# Reading a minibinder's interface with an AP2 domain-containing protein

The surface this binder covers is a set of target strands, where hydrophobic side chains lie among polar and positively charged ones, together with a nearby loop and helical patch. The target is an AP2 domain-containing protein from Gammaproteobacteria, possibly just one domain of it. The binder has 67 residues, forming a long opening loop and two helices.

Target sequence: MSIELIDTARFHGFRVRRQIAGKTYQEYFSLRKDGKRLGRSEKAKLKASVEKRDAVLAKMQKKAKAEADKSAIFGGGGKVRGILFRIKTEKSGTRTPVFQIGIMSEKSQKIVNTTVSINMHGLKVAWEKAVDFYVFHKRISKKSVTYRKLLRCRPTRNQIELMKRRSIG

Starting binder: SSYEDLFAEGFDGFDLEDMPEEELFAYMMQMNAPEFRRMSPEERAKMRAKIRRLVREYKARVEARRQ

Predicted starting complex, target first:
């Protein structure tokens, strides 16, 4: 409960408390003044102040959650956490560029892992398939801004060629 | 900067099926690090335990499939 009524020998009033980004934010609102209980009008004003403070903390909490969600998905340099570009060595010895998706699934509550061949599908379609797998398992709507941003994180053809040269080295 | 550096490169990422259990655990912890850093101590303990269990279960599934 973000708003709690406290009635003890030492304090009678409300506590507003929320955890936001790992910190505790709290504030106390007394139902007494100079040892006496607040009157009806003063009590109503106090309750309005309590609710207003809780609403401010709720907005802060929602904003912090949204920022944490973005950071959990997007890494530095336009990368997506859990989607890797890899050169896969087949049994034949053939070196195949793939996207590898290794994440915790919010749907199955399991670690899921798959690869998408860039040679088989082409860069654009391979990335779209990788993102579709990611958003399915992370329960991200394809109508969301996040989905559109994921699609825009596709490596360029030049970036793929540079990555291939580094891998061959 | 071990797992964070490997994750950032993109080319030389590990095949998750071939990672030893402890390395996969570290990878999954690193992948969730931004969210993990914003959790309370109690929430962190629960998430760490969840990731440990999921890693163990994944390795078991991989081993079963390879037999």
């Amino acid at each position: 409960m973000s708003i709690e009524l406290i009635d003890t020998a030492r304090f009678h009033g409300f506590r507003v408390r929320r955890q936001i980004a790992g910190k505790t934010y709290q504030e106390y609102f007394s139902l007494r003044k100079d040892g006496k209980r607040l009157g009806r009008s003063e009590k109503a004003k106090l309750k309005a102040s309590v609710e207003k403070r809780d609403a401010v903390l709720a907005k802060m909490q929602k904003k912090a959650k949204a920022e944490a969600d973005k950071s959990a998905i997007f890494g530095g340099g336009g990368k997506v956490r859990g989607i890797l570009f890899r050169i896969k060595t087949e049994k034949s010895g053939t070196r195949t560029p793939v996207f590898q998706i290794g994440i915790m699934s919010e749907k199955s509550q399991k670690i899921v892992n798959t690869t998408v061949s860039i040679n088989m599908h082409g860069l654009k379609v391979a990335w779209e398939k990788a993102v579709d797998f990611y958003v399915f398992h992370k329960r991200i709507s394809k109508k969301s801004v996040t989905y559109r941003k994921l699609l825009r994180c596709r490596p360029t053809r030049n970036q793929i060629e540079l990555m291939k040269r580094r891998s061959i080295g | 900067s071990s797992y964070e550096d490997l994750f950032a490169e993109g080319f030389d990422g590990f095949d998750l099926e071939d990672m030893p259990e402890e390395e996969l655990f570290a990878y999954m912890m690193q992948m969730n690090a931004p969210e993990f850093r914003r959790m309370s101590p109690e929430e962190r303990a629960k998430m760490r335990a969840k990731i440990r269990r999921l890693v163990r279960e994944y390795k078991a599934r991989v081993e079963a499939r390879r037999q």

All structures and changes in binding described here come from computation, and none is a measurement. Each mutant is made from the parent, the best design so far, and compared with it. Mutations always refer to the binder.

## D15E + Y58H

What happens with a longer acid in the loop and a histidine in the second helix? Predicted affinity decreases sharply, and the mutant cannot be placed reliably. In the parent, D15 forms a salt bridge with the target's R86, while Y58 rests against the target's I111 and N113 and hydrogen-bonds to the latter. Histidine is smaller and more polar, so it may cover I111 poorly, but either mutation could be responsible.

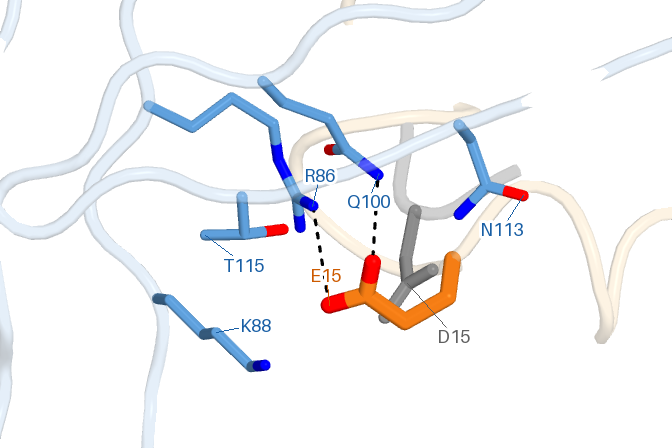
D15E near the target's R86, K88 and Q100, with the old side chain gray, the new one orange and target residues blue. Throughout, dashed lines are the polar contacts of just the one model drawn; some don't hold up in repeat predictions, and the text doesn't count them.

## Q30R + L54I

How does the binder respond to one mutation in each helix? The modelled interaction gets weaker. Position 30 only grazes the target's R81, before and after. I54 keeps leucine's contacts with the target's M104, Q109 and I111 and adds K110, while binder L24 replaces V55 against I111. Isoleucine's branching near the backbone may suit the helix less well, though the added positive charge near R81 is also a suspect.

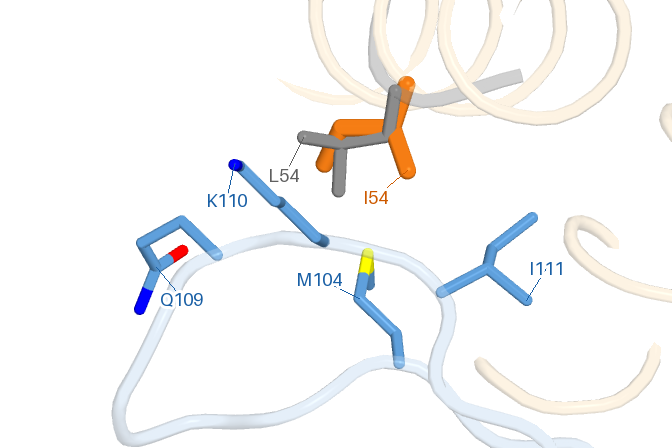
L54I beside the target's M104, Q109, K110 and I111.

## F11M

Can methionine replace this loop phenylalanine? Predicted affinity decreases. F11 brushes the target's F85, R86 and I87, whereas M11 makes no lasting contact, although binder D15 gains a hydrogen bond to the target's Q100. The rigid ring may help settle the loop in a way that a flexible chain cannot.

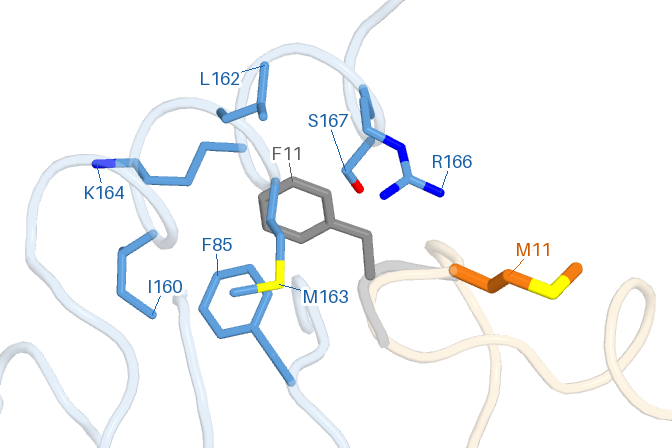
F11M with the target's F85 and nearby residues, including I160 and M163.

## Y27S + N32M

What follows from putting serine and methionine into the first helix? The modelled interaction becomes much weaker, with no dependable binding geometry. The parent's Y27 lightly touches the target's G82, L84 and G102, and N32 skims the target's M104. Glycines leave room that a large ring can fill and serine cannot, a plausible explanation that this pair does not isolate.

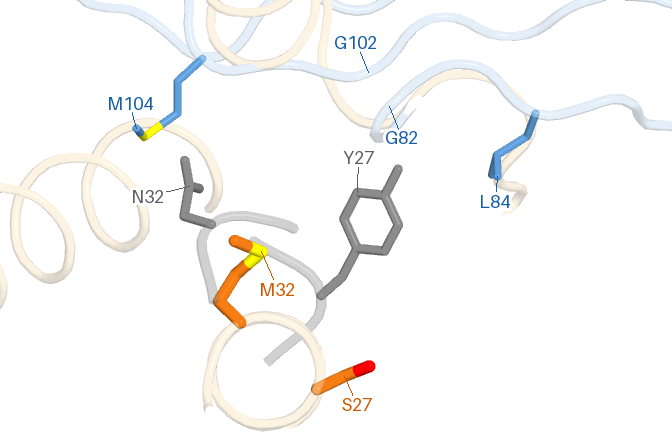
Y27S + N32M overlaid on the parent's pose, with the target's G82, L84, G102 and M104.

## M47F

What does an aromatic ring do at this position in the second helix? Predicted affinity increases, and the mutant becomes the parent. Both side chains merely graze the target's M104. Elsewhere, binder Y27 settles against the target's G102 and binder M28 against M104. The D15 salt bridge is lost, as are K50's hydrogen bond to the target's Q109 and I51's contact with M104. The benefit is probably indirect, perhaps through the way the helices sit together.

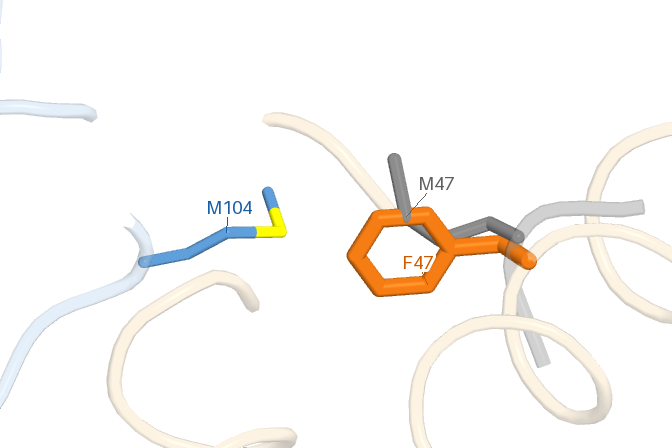
M47F next to the target's M104.

## S2N + L6H

Do mutations near the binder's N-terminus matter? The modelled interaction gets stronger, so both are carried forward. Neither position holds a persistent target contact before or after. The binder repositions, and its Y27 loses its close fit against the target's G102. These contacts do not explain the gain.

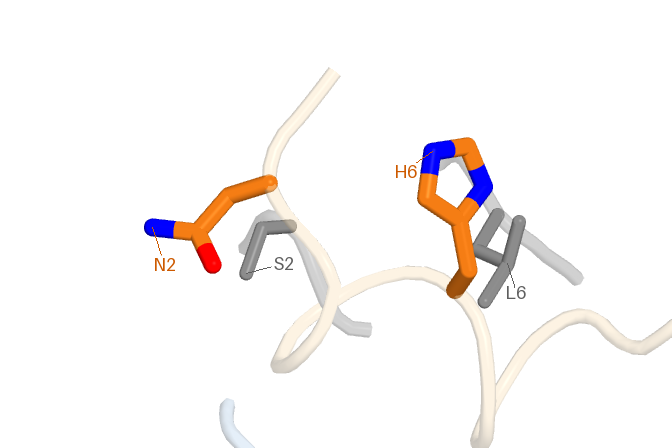
S2N + L6H, with no target residue close enough to draw.

## L16G

What if this loop leucine loses its side chain? Predicted affinity falls steeply, and the binder's placement becomes uncertain. L16 lies across the target's Q100, G102 and N113. Glycine removes that cover and makes the backbone more flexible, probably costing the loop an anchor.

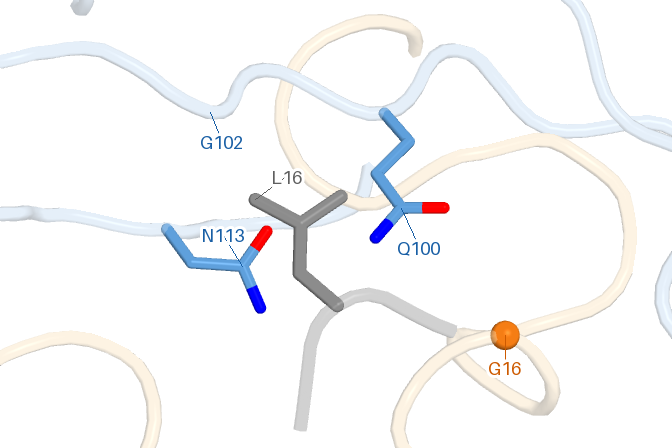
L16G overlaid on the parent's pose, with the target's Q100, G102 and N113.

## F47L + L54I

How do these two hydrophobic replacements in the second helix fare? The modelled interaction is far weaker. L47 loses phenylalanine's slight contact with the target's M104. I54 adds the target's Q109 and K110 to M104 and I111, binder L24 reaches I111, and the binding geometry changes. Both mutants containing L54I lose ground, which casts suspicion on it, but it never appears alone.

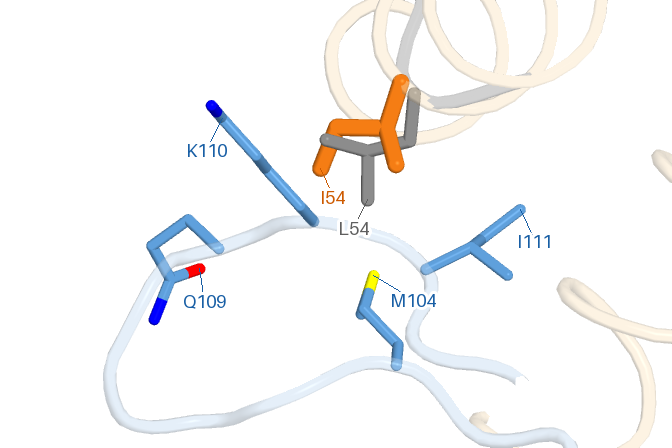
L54I among the target's M104, Q109, K110 and I111.

## D5E + L16Y

What comes of enlarging two loop residues? There is a large decrease in predicted affinity. Position 5 stays clear of the target. Y16 still meets the target's Q100 and G102 but loses N113, and the binder moves. Given the glycine result, position 16 seems to need a particular size and shape, although D5E may contribute.

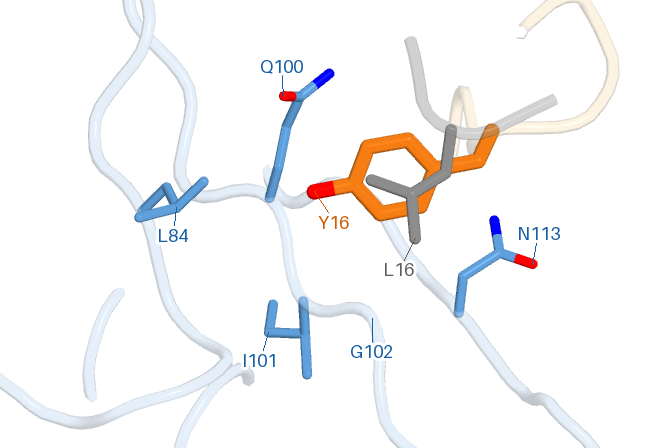
L16Y near the target's L84, Q100, G102 and N113.

## L54F

Does phenylalanine suit position 54? The modelled interaction weakens. F54 keeps the target's M104 and I111 and reaches Q109 and K110. Binder D15 gains contacts with the target's R86 and Q100, and binder I51 with M104. Touching more residues is no guarantee of a better fit, and leucine's shape probably matches this patch more closely.

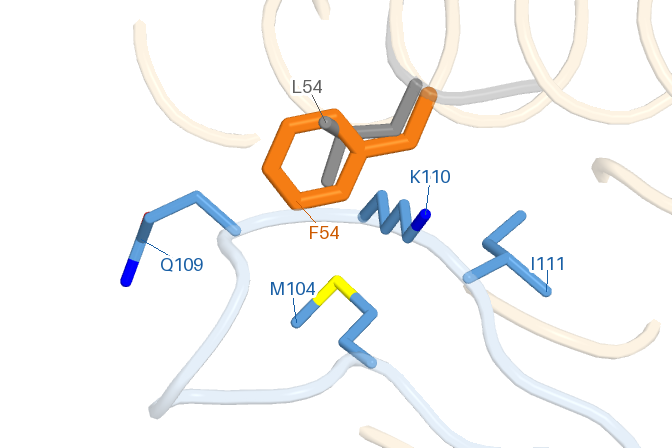
L54F against the target's M104, Q109, K110 and I111.

## A8S + E9A

What is the effect of changing these neighbors in the loop? Predicted affinity is essentially unchanged, and the parent stays. Position 8 grazes the target's K79 either way, and A9 brushes the target's R166, where E9 had no regular partner. The binder shifts, but these peripheral side chains seem to matter little.

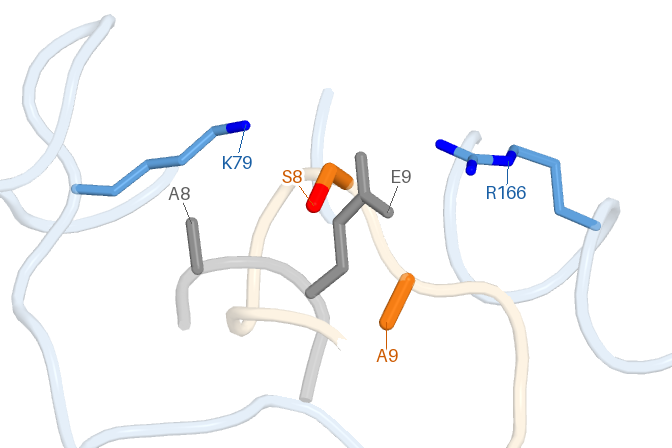
A8S + E9A near the target's K79 and R166, with the parent overlaid on the new pose.

## N32Y + P34M

How do two larger side chains fare in the first helix? Predicted affinity decreases. Y32 presses against the target's M104 and hydrogen-bonds to its K138, and binder D15 meets the target's R86. However, M34 trades proline's contacts with the target's A72 and R81 for S71 as the binder repositions. Losing proline's compact, rigid shape may outweigh the new contacts.

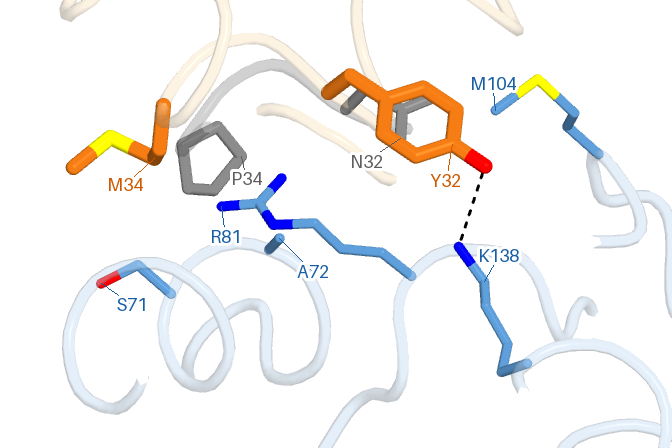
N32Y + P34M with the target's S71, A72, R81, M104 and K138.

## G10Y + P34D

What happens when tyrosine replaces a loop glycine and aspartate replaces the proline? The modelled interaction weakens greatly, leaving no trustworthy pose. G10 has no stable target contact in the parent, but its flexibility may let the loop bend. Aspartate puts a charge where proline meets the target's A72 and R81. Either could hurt, though both mutants lacking P34 do worse.

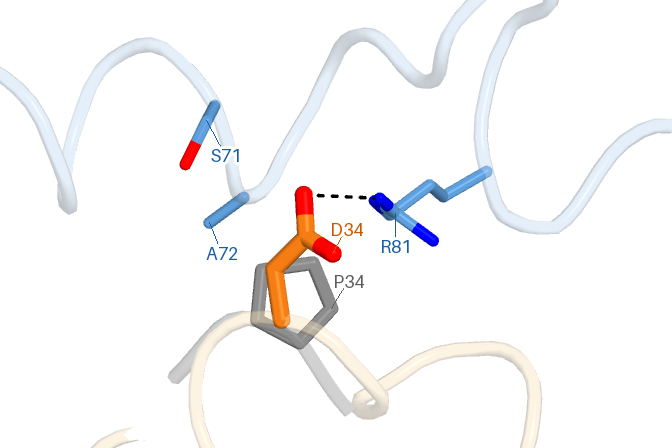
P34D beside the target's S71, A72 and R81.

## F47M + R61K

What if methionine returns and arginine becomes lysine? Predicted affinity goes down. R61 lies along the target's K110 despite their like charges and hydrogen-bonds to the backbone of its I111, while the shorter K61 keeps neither contact. Binder L16 loses the target's Q100, and Y58 its packing with N113, which binder D15 now hydrogen-bonds. Position 47 still grazes the target's M104. Arginine's reach may matter, but undoing M47F could also account for the decrease.

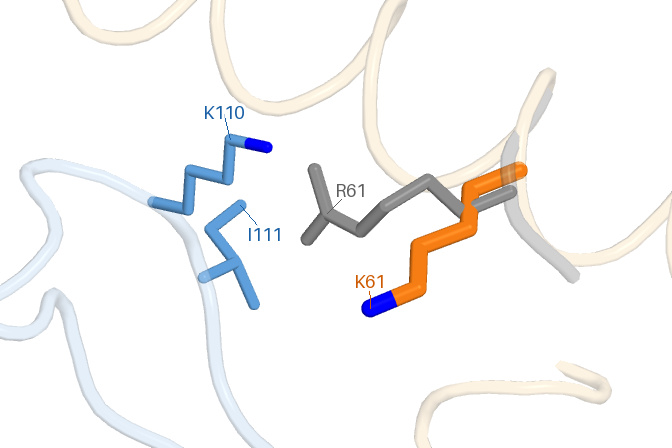
R61K near the target's K110 and I111.

## F14W

How is a larger ring received at this loop position? The modelled interaction is about as strong as before, so the parent is retained. F14's backbone hydrogen bond to the target's R86 gives way to light contact with R86 and Q100. As the binder moves, its D15 hydrogen-bonds to Q100 and its Y27 meets the target's G102, perhaps compensating.

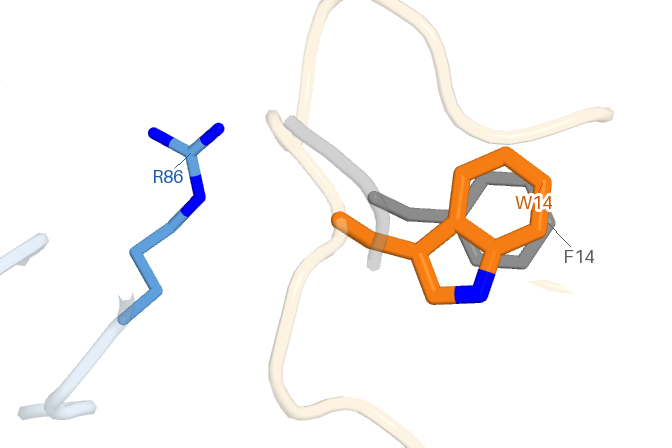
F14W beside the target's R86.

## F7K + L16K

Can lysines replace two hydrophobic loop residues? Predicted affinity drops heavily, and no reliable arrangement emerges. In the parent, F7 skims the target's L84, and L16 covers its Q100, G102 and N113. Lysines bring positive charge to a surface already bearing arginines and lysines. The mutations cannot be separated, but the result again fits a need for leucine's shape at 16.

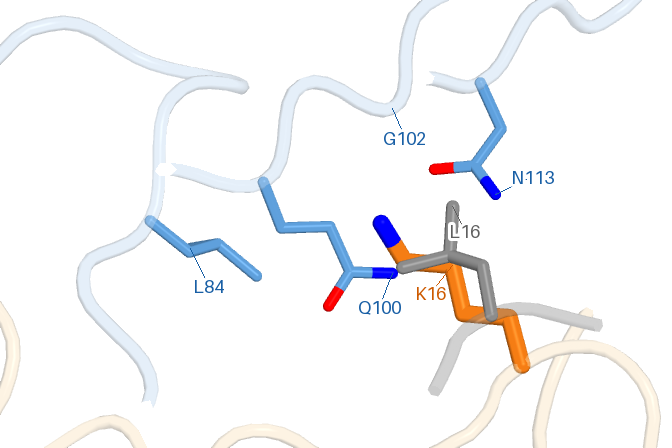
L16K overlaid on the parent's pose, with the target's L84, Q100, G102 and N113.

## M31L + Y58F

What follows from a leucine in the first helix and a phenylalanine in the second? Predicted affinity increases, and both mutations are kept. L31 retains the target's R81 and exchanges G82 for the hydrophobic I103. F58 still covers the target's I111 and N113 without tyrosine's hydrogen bond, so that bond appears dispensable. Binder F7 reaches the target's G82, and binder D12 and L16 gain backbone hydrogen bonds to R86 and Q100, respectively. L16's packing with Q100 and Y27's with the target's L84 are lost. Better hydrophobic fit is plausible, but neither mutation can take sole credit.

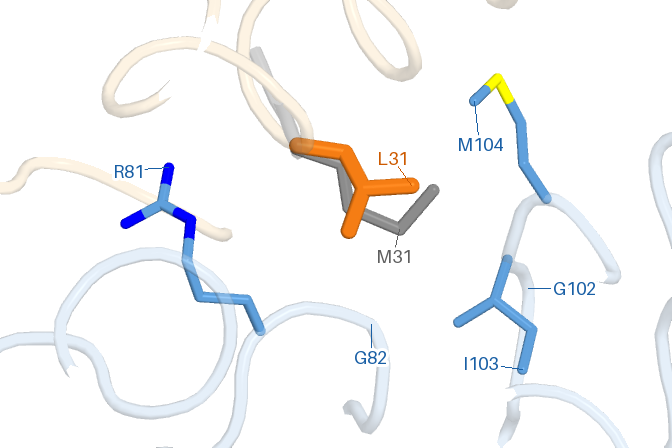
M31L with the target's R81, G82, G102, I103 and M104.

## The resulting design

The best design combines S2N + L6H + M31L + M47F + Y58F. Its predicted affinity is far higher than that of the starting binder, and its interface is modelled with confidence.

Final binder: SNYEDHFAEGFDGFDLEDMPEEELFAYMMQLNAPEFRRMSPEERAKFRAKIRRLVREFKARVEARRQ

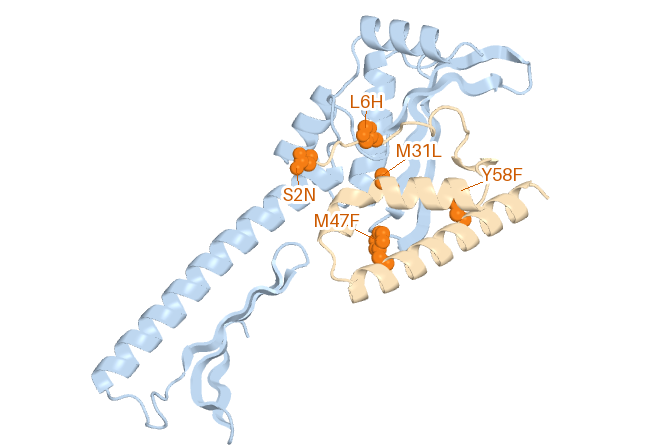
The final complex, with the target pale blue, the binder pale orange and side chains that differ from the start as orange spheres.

## What this target wants

The predictions favor well-fitted hydrophobic side chains over the target's strands. Binder L16 covers G102 and N113, M28 and L54 cover M104 and I111, L31 meets R81 and I103, and F58 lies over I111 and N113. Leucine is preferred to every alternative tried at 16 and 54. Aromatic residues also fare best at binder positions 7, 11, 27 and 47, although only 11 and 47 are tested alone.

Around this core, the modelled binder loop makes backbone hydrogen bonds from D12, F14 and L16 to the target's R86 and Q100. Binder R61 reaches the target's I111 backbone, and the compact P34 sits against the target's S71 and R81. The predictions argue against shrinking or enlarging the leucine anchors and, more tentatively, against adding lysines to the loop's contact face or replacing P34 or R61. They favor shape over sheer contact, since a mutant can touch more of this target and still be predicted to bind less well.